# Tuning a nanobody against NusB

The target is NusB, a transcription antitermination protein from Alphaproteobacteria: MVEPKKPFMRKPPPKTGDKKPGDRKANRRGAARLAAVQALYQMDIGGAGIDDTFAEFESHWIGNEVEGDQYLPAEAAFFRDIVSGVVRDQTKLDPLIDEALAKGWPLARIDAIIRAVMRAGAYELEHRKDIPARVVVSEYVDVAHAFVEKDETGMVNAVLDQIARQFRADEFTK

The starting binder is a nanobody of 113 residues: QVQLQESGGGLVQPGGSLRLSCAASGTFFIIPRMGWYRQAPGKERELVASITIAKRAKYAESVEGRFTISRDNVKNTLYLQMNSLKPEDTAMYYCRDDFTGSWGQGTQVTVSS

Structure prediction before any mutation:
């Protein structure tokens, strides 16, 4: 017998995965950003070298899903780009972050996980002009939510928004 | 596949102190959010304290001022210092990775004269 049509309850078949409104690629990029921030944090507090860090993180490929959070398979190349790029460019990026922080809040006094988020975000804003600045800022605020509370994510948003306007003034002229 | 192992439970007199530990293994990630939970016989499991990787702590009202949650991010280890213990604190205490939802096996705390 014909069953009633429930169009809103039926999801499009997975065969439209490349057409999903960015949820598969965005989830992989989000997982890679999260992994990169964790890697940068662990290098900062633990002193591990970048090669050992890549070996450990890639061998344990992140993709786990947790309650309320979305872990998806990380894109290894994107992960490596962020981590290596921050390490390479840190002496340029840190002054920009310092400048964006309020007076009396030097980068060295900010918790290392927040510092890692800001470094990764600043790198991506400088290096990945193929990704709109507002998307990058939003993605790193989302990453920060995994680690810290609202007042701290607000700081991430404010700092990265200021850096985005410096690197990408043309995206903000309207 | 995070594995959580609690320790430090035991029998203690009212007014005494205990320090619980929870070692995380099976992951290279430093856990973003962790918590201590407890379950007394016949009661629902309840949050005791939670802490973020940035060491921002929150406490249940019943333990605030008496318990202190802390963590060592290098060792990926969670602690609960419990002071001024009361019989009402008697429960199985569980460590939880609040990010993945993984639970430890629990450690018994019994406060009795």
């Amino acid at each position: 017998m014909v069953e009633p049509k429930k169009p809103f309850m039926r999801k499009p078949p997975p065969k439209t995965g490349d057409k999903k409104p960015g949820d598969r690629k965005a989830n992989r990029r989000g997982a890679a950003r999260l992994a990169a921030v964790q890697a940068l944090y662990q290098m900062d507090i633990g002193g591990a070298g970048i090669d050992d860090t890549f070996a450990e993180f890639e061998s344990h490929w992140i993709g786990n899903e947790v309650e309320g959070d979305q872990y998806l398979p990380a894109e290894a190349a994107f992960f490596r780009d962020i981590v290596s790029g921050v390490v390479r460019d840190q002496t340029k990026l840190d002054p920009l972050i310092d400048e964006a922080l309020a007076k009396g809040w030097p980068l060295a006094r900010i918790d290392a996980i927040i510092r890692a988020v800001m470094r990764a975000g600043a790198y991506e804003l400088e290096h990945r002009k193929d990704i709109p600045a507002r998307v990058v800022v939003s993605e790193y605020v989302d990453v920060a939510h995994a680690f810290v509370e609202k007042d701290e994510t607000g700081m991430v948003n404010a700092v990265l928004d200021q850096i985005a306007r410096q690197f990408r003034a043309d995206e903000f002229t309207k | 596949q995070v594995q959580l192992q609690e320790s430090g439970g035991g029998l203690v007199q009212p007014g005494g102190s205990l320090r619980l530990s929870c070692a995380a293994s099976g992951t290279f990630f430093i856990i973003p959010r962790m918590g201590w939970y407890r379950q007394a016989p016949g009661k629902e499991r309840e949050l005791v304290a939670s802490i973020t990787i940035a060491k921002r702590a929150k406490y249940a009202e019943s333990v605030e001022g008496r318990f202190t949650i802390s963590r060592d991010n290098v060792k990926n280890t969670l602690y609960l210092q419990m002071n001024s213990l009361k019989p009402e604190d008697t429960a199985m205490y569980y460590c939880r990775d609040d990010f993945t939802g993984s639970w430890g096996q629990g450690t018994q705390v019994t406060v009795s004269s």

The site is mostly helical. One part includes NusB's Q38, Y41, Q42, F57, H60 and W61; another runs from H145 through F147 to the acidic E149, D151 and E152. The nanobody meets it mainly with its CDR1 and CDR2 loops. Numbering is sequential along each chain and follows no antibody scheme.

All structures and binding changes here are computed, and none is measured in the lab. Each trial makes substitutions in the incumbent, the best design so far, and is compared with it.

Trial 1. Does F28Y+T52V+K58R, spanning CDR1 and CDR2, hold NusB more firmly than the starting design? Prediction: No, far less firmly. Originally, F28 rests against NusB's E56 and H60, while T52 touches its E149 and K58 forms a salt bridge there. The variant has no reliable modelled placement, so its contacts cannot be read, and no single substitution can be blamed. The starting design stays.

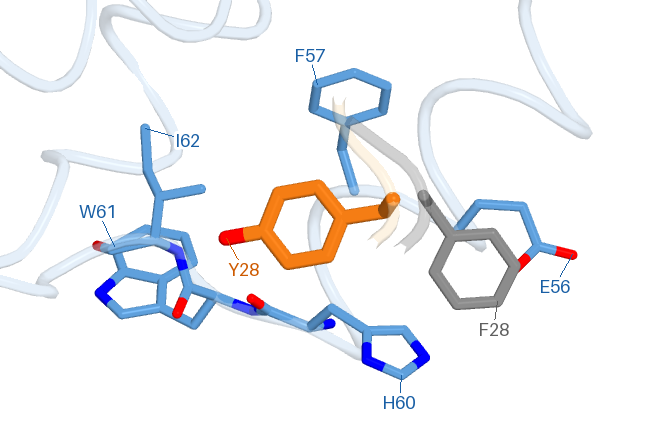
F28Y, overlaid on the earlier design's pose near NusB's E56, F57 and H60, with the old side chain gray, the new one orange and target residues blue. In every panel, a dashed line is a polar contact in that particular model; a bond that most other predictions lack is treated as absent in the text.

Trial 2. What happens to binding with R33A in CDR1? Prediction: It likely goes down. The arginine hydrogen-bonds to the backbone of NusB's H145, A146 and V148 and forms a salt bridge with E149. Alanine makes no lasting contact, and the nanobody shifts. A methyl group has neither the reach nor the charge for that job, which probably explains why the incumbent stays ahead.

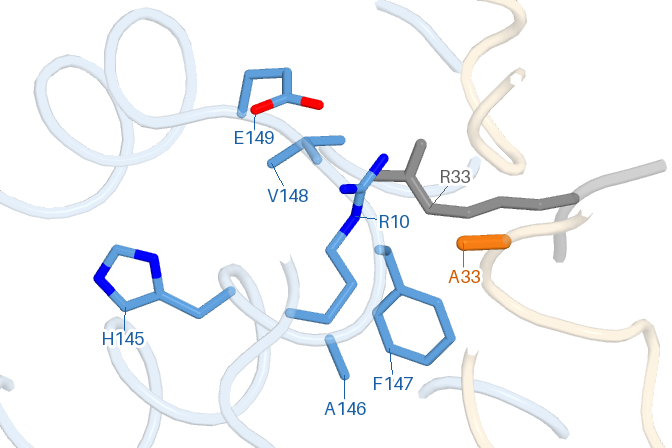
R33A beside NusB's H145, A146, V148 and E149.

Trial 3. Is it true that F28V in CDR1 would leave binding unaffected? Prediction: No, binding would rise. Valine keeps the backbone hydrogen bond to NusB's Q42 and the packing against E56 and H60, and adds F57. As the pose adjusts, the binder's F29 reaches NusB's A35 and its R56 reaches E149, though its I30 loses a backbone bond to Q42. The smaller side chain may let the loop settle more comfortably. F28V joins the incumbent.

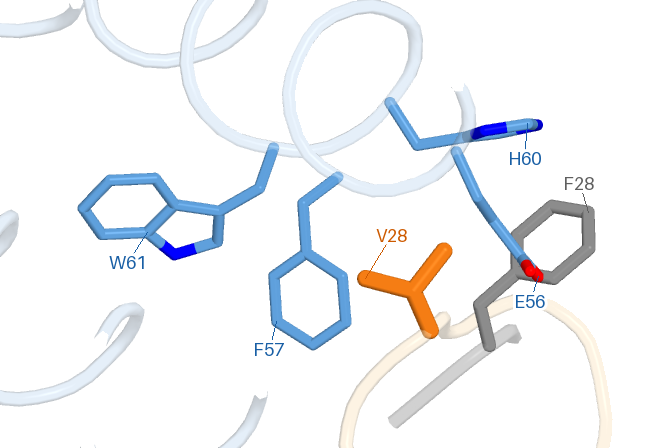
F28V among NusB's E56, F57, H60 and W61.

Trial 4. Does R56Y in CDR2 tighten the hold on NusB? Prediction: No, it loosens it greatly. Arginine forms salt bridges with the target's D151 and E152. Tyrosine still touches E149 and hydrogen-bonds to E152, and the binder's I30 recovers its bond to Q42, but both salt bridges are gone. A neutral ring seems a poor replacement for a positive charge on this acidic patch. R56 stays.

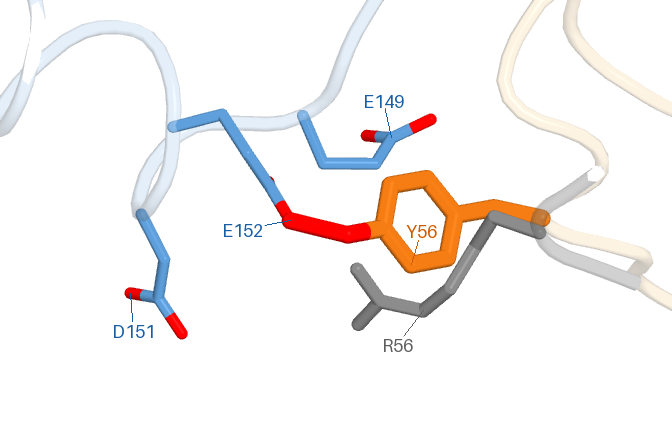
R56Y next to NusB's E149, D151 and E152.

Trial 5. How does binding respond to F29Y in CDR1? Prediction: It likely goes up. Phenylalanine lies against NusB's L34, A35, Q38, F57 and W61. In a shifted pose, tyrosine keeps A35, Q38 and F57, gives up L34 and forms a hydrogen bond with W61. The hydroxyl plausibly adds a directional anchor while the ring goes on packing. The incumbent now carries F28V+F29Y.

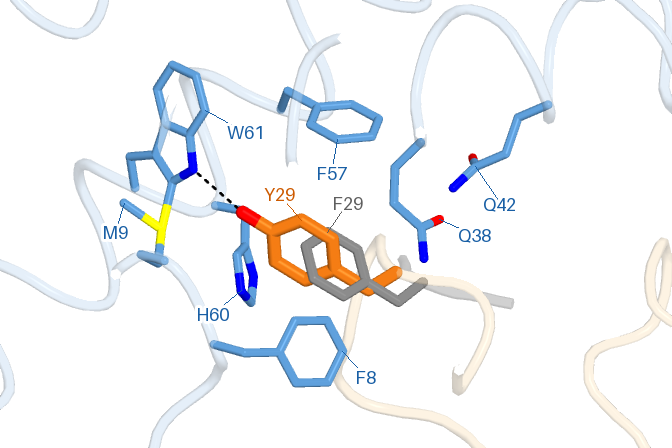
F29Y with NusB's Q38, F57, H60 and W61.

Trial 6. Would binding be unchanged by K58H in CDR2? Prediction: Yes, essentially unchanged. Lysine's salt bridge with NusB's E149 gives way to a hydrogen bond and packing against the same residue. The new contacts may compensate, or the salt bridge may matter little, since the binder's R33 also pairs with E149. The incumbent keeps its lysine.

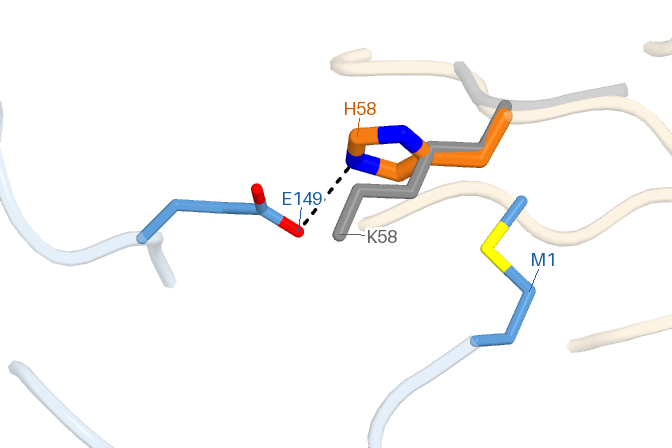
K58H near NusB's E149 and M1.

Trial 7. Does A54R+D97M+T100D, across CDR2 and CDR3, bind NusB more firmly than the incumbent? Prediction: No, much less firmly. The binder's A54 sits against NusB's D111, while its D97 and T100 have no regular partner on the target. The variant's pose is too uncertain to interpret. Arginine might crowd the space that alanine occupies, but either CDR3 substitution could instead disturb that loop. All three are dropped.

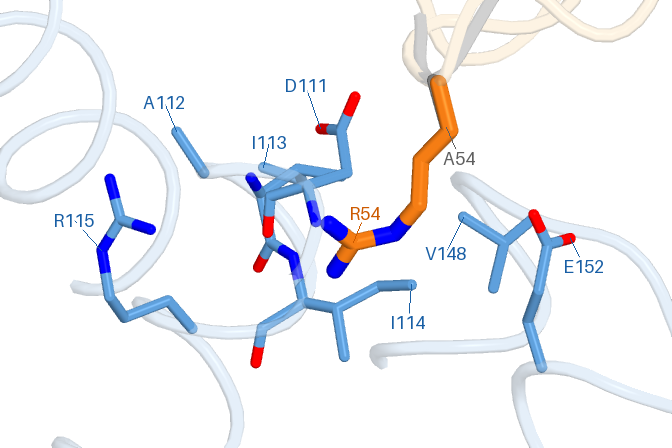
A54R, overlaid on the earlier design's pose, near NusB's D111, I113 and E152.

Trial 8. What does R33K in CDR1 do to binding? Prediction: It likely lowers it. Lysine preserves the positive charge, yet keeps only the hydrogen bond to the backbone of NusB's H145, losing A146, V148 and the E149 salt bridge. Arginine's flat guanidinium group can donate hydrogen bonds across a wider span than lysine's amine, so charge alone appears insufficient. R33 stays.

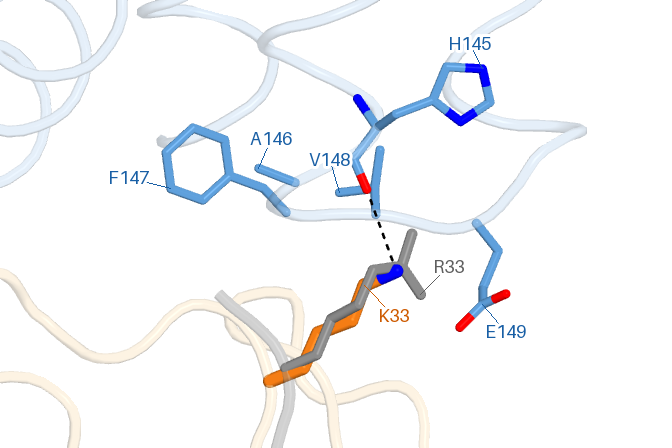
R33K alongside NusB's stretch from H145 to E149.

Trial 9. Is binding indifferent to I53N in CDR2? Prediction: No, it would drop sharply. Isoleucine nestles against NusB's Y41, I113 and F147, a largely hydrophobic cluster. With asparagine, no trustworthy pose emerges. A polar amide would probably give up water there without finding good partners in return. The incumbent keeps I53.

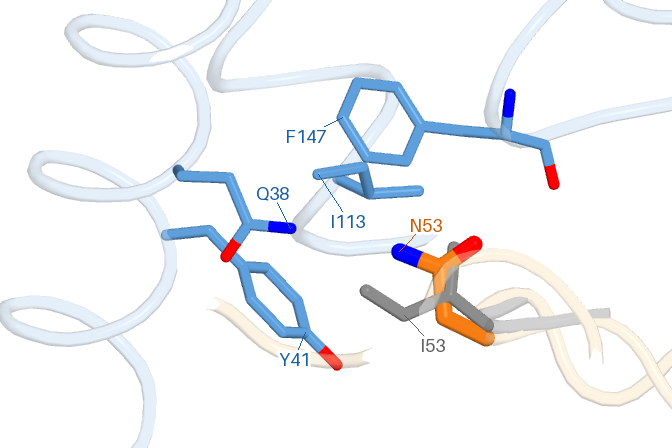
I53N, overlaid on the earlier design's pose, among NusB's Y41, I113 and F147.

Trial 10. Is NusB held more tightly with P32T in CDR1? Prediction: No, far more weakly. Proline's ring lies against the target's F147, and the threonine variant cannot be placed with confidence. Proline also restricts the backbone, so it may both supply a nonpolar contact and position the neighboring R33. The substitution is discarded.

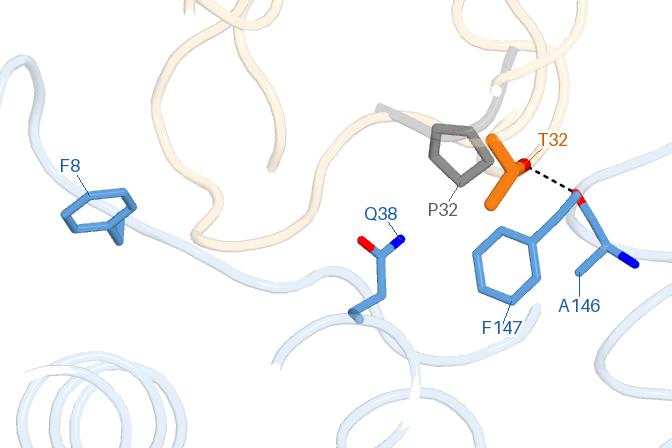
P32T near NusB's A146 and F147.

Trial 11. Where does binding go with V28M in CDR1? Prediction: It likely falls a long way. Methionine touches the same NusB residues as valine, E56, F57 and H60, and keeps the backbone bond to Q42. The losses lie elsewhere: the binder's Y29 no longer bonds to NusB's W61, and its framework residue V74 leaves I45. A longer, flexible side chain may unsettle nearby contacts even while preserving its own. V28 stays.

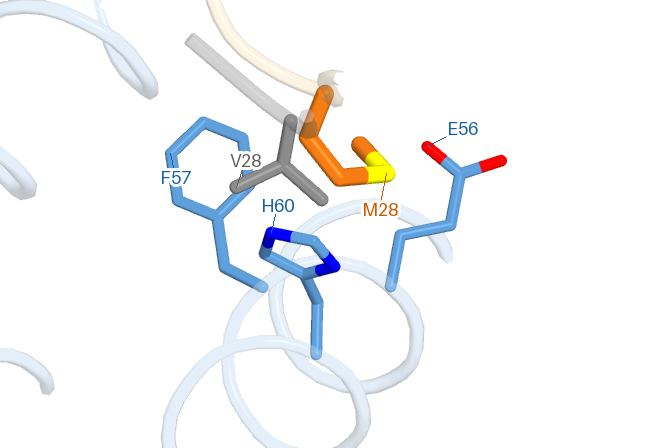
V28M against NusB's E56, F57 and H60.

Trial 12. Would R33H in CDR1 leave binding as it is? Prediction: No, binding would drop. Histidine keeps none of arginine's bonds to NusB's H145, A146, V148 and E149, and finds no stable alternative. Although it can form hydrogen bonds, it is shorter and usually neutral, so it probably cannot span this site. The incumbent is unchanged.

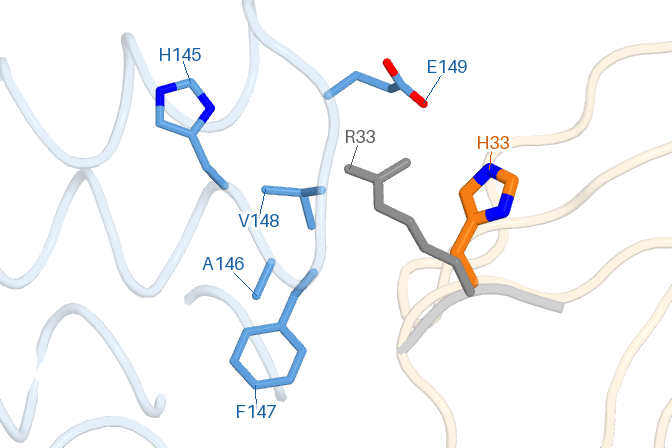
R33H with NusB's H145, A146, V148 and E149.

Trial 13. Does R33D in CDR1 give a firmer grip than the incumbent has? Prediction: No, a far weaker one. Aspartate loses all of arginine's contacts and the pose moves. The binder's R56 also loses its contact with NusB's E149 and its salt bridge with D151. The penalty exceeds that for alanine, lysine or histidine, which suggests that a negative charge is repelled by this acidic region. Arginine is retained.

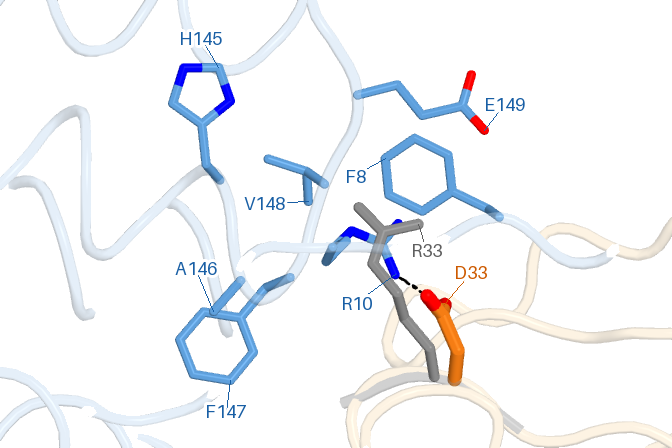
R33D near NusB's R10 and the stretch from H145 to E149.

Trial 14. What becomes of binding with Y29S in CDR1? Prediction: It likely drops steeply. Tyrosine packs against NusB's A35, Q38 and F57 and hydrogen-bonds to W61, whereas the serine variant yields no dependable pose. Serine has a hydroxyl too, but presumably lacks the ring needed to fill the space and carry that group to W61. Y29 stays.

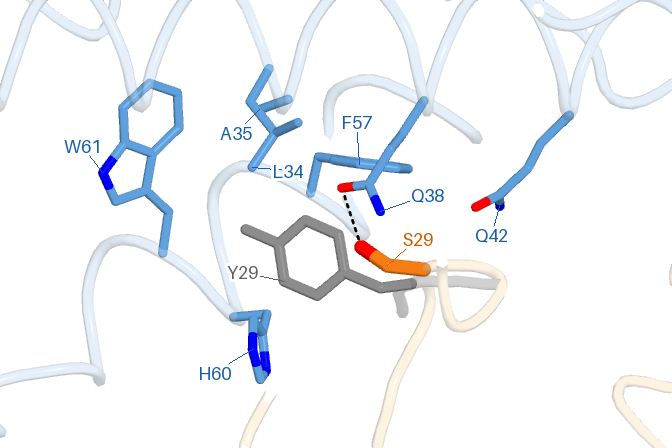
Y29S among NusB's A35, Q38, F57 and W61.

Trial 15. Is it true that Y29T in CDR1 would make no difference to binding? Prediction: No, binding would fall substantially. Again the modelled placement is uncertain. Threonine offers one more methyl group than serine, apparently still too little to replace an aromatic ring against NusB's Q38 and F57. The incumbent keeps its tyrosine.

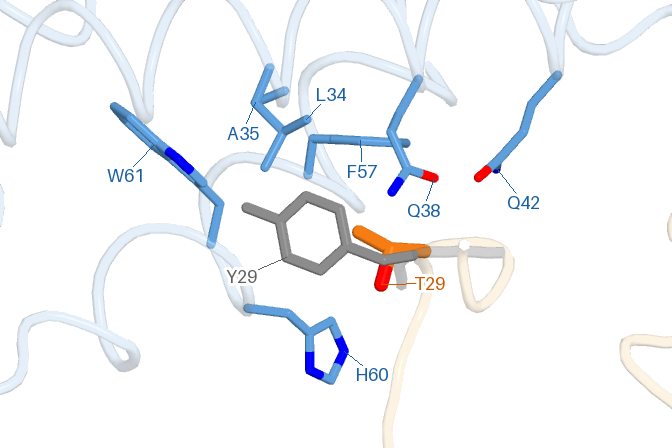
Y29T beside NusB's A35, Q38, F57 and W61.

Trial 16. Does I30V+K58H+T100E, with a substitution in each CDR, bind more firmly than the incumbent? Prediction: Yes, more firmly. Valine keeps isoleucine's packing against NusB's Y41 and Q42 and its backbone bond to Q38, and adds one to Q42. H58 only grazes E149, where lysine had a salt bridge, and E100, like threonine, has no consistent target contact. In the shifted pose, the binder's F99 gains NusB's L34 while its Y29 leaves A35. K58H alone was neutral in trial 6, but the gain cannot be assigned to any one substitution. All three enter the incumbent.

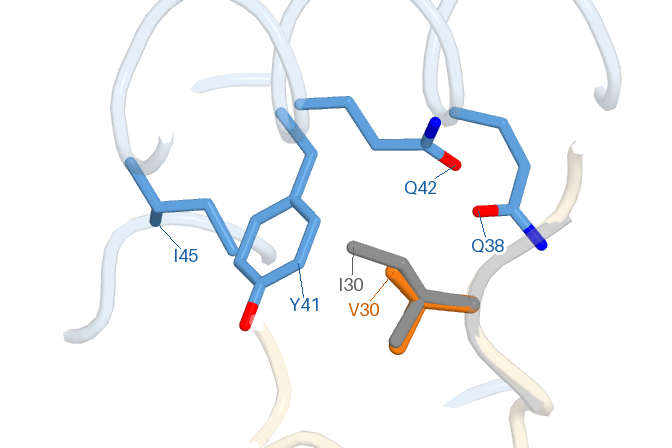
I30V next to NusB's Q38, Y41, Q42 and I45.

Trial 17. What happens to binding when V28F restores the original CDR1 residue? Prediction: It likely goes down. Phenylalanine keeps valine's contacts and adds NusB's F8, but the pose shifts. The binder's Y29 loses its packing against NusB's F57 and its bond to W61, and V30 loses its backbone bond to Q38. As with methionine, extra bulk here seems to come at the neighbors' expense. V28 stays.

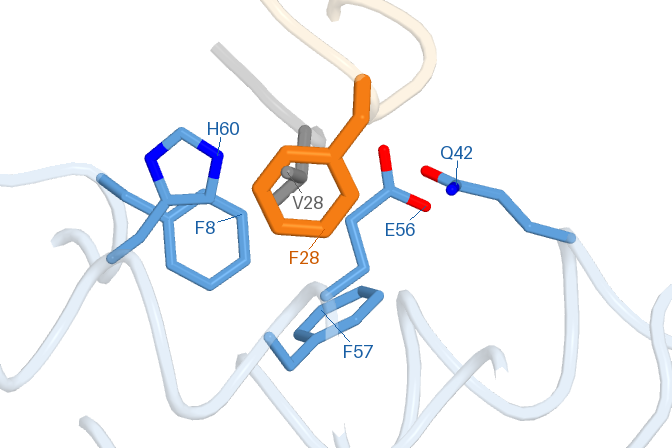
V28F with NusB's F8, E56, F57 and H60.

The best design overall comes from trial 16 and carries F28V+F29Y+I30V+K58H+T100E. It is predicted to bind far better than the starting nanobody, with a confidently modelled interface.

Its sequence is: QVQLQESGGGLVQPGGSLRLSCAASGTVYVIPRMGWYRQAPGKERELVASITIAKRAHYAESVEGRFTISRDNVKNTLYLQMNSLKPEDTAMYYCRDDFEGSWGQGTQVTVSS

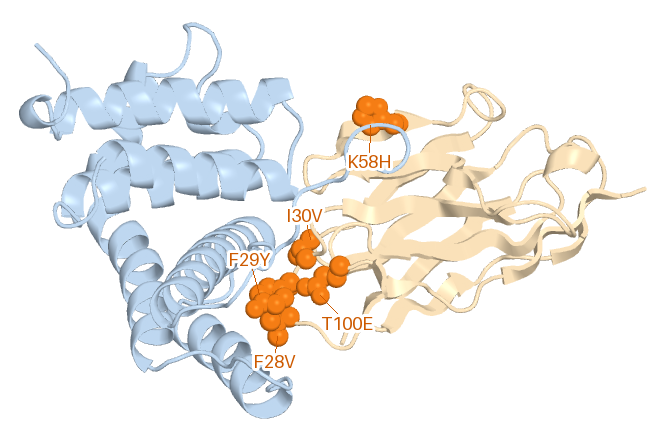
The final complex, with NusB pale blue, the nanobody pale orange and the side chains that differ from the start as orange spheres.

So what does NusB want from a binder? In CDR1, the predictions favor a compact valine at 28 over phenylalanine or methionine, and an aromatic ring at 29, preferably tyrosine, which can bond to the target's W61. Valine at 30 fits, with its backbone bonded to NusB's Q38 and Q42, though its benefit is not isolated. Proline at 32 and isoleucine at 53 provide nonpolar contact with the target's F147.

On the acidic side, the predictions favor two arginines: R33 for NusB's backbone at H145, A146 and V148 and the side chain of E149, and R56 for D151 and E152. The binder's position 58 is more forgiving, accepting lysine or histidine. Its framework residues N73 and V74 and CDR3's F99 add contacts whose importance is untested.

The substitutions to avoid, on these predictions, are added bulk at 28, small polar side chains at 29, 32 or 53, and replacement of either arginine, especially by a negative charge at 33.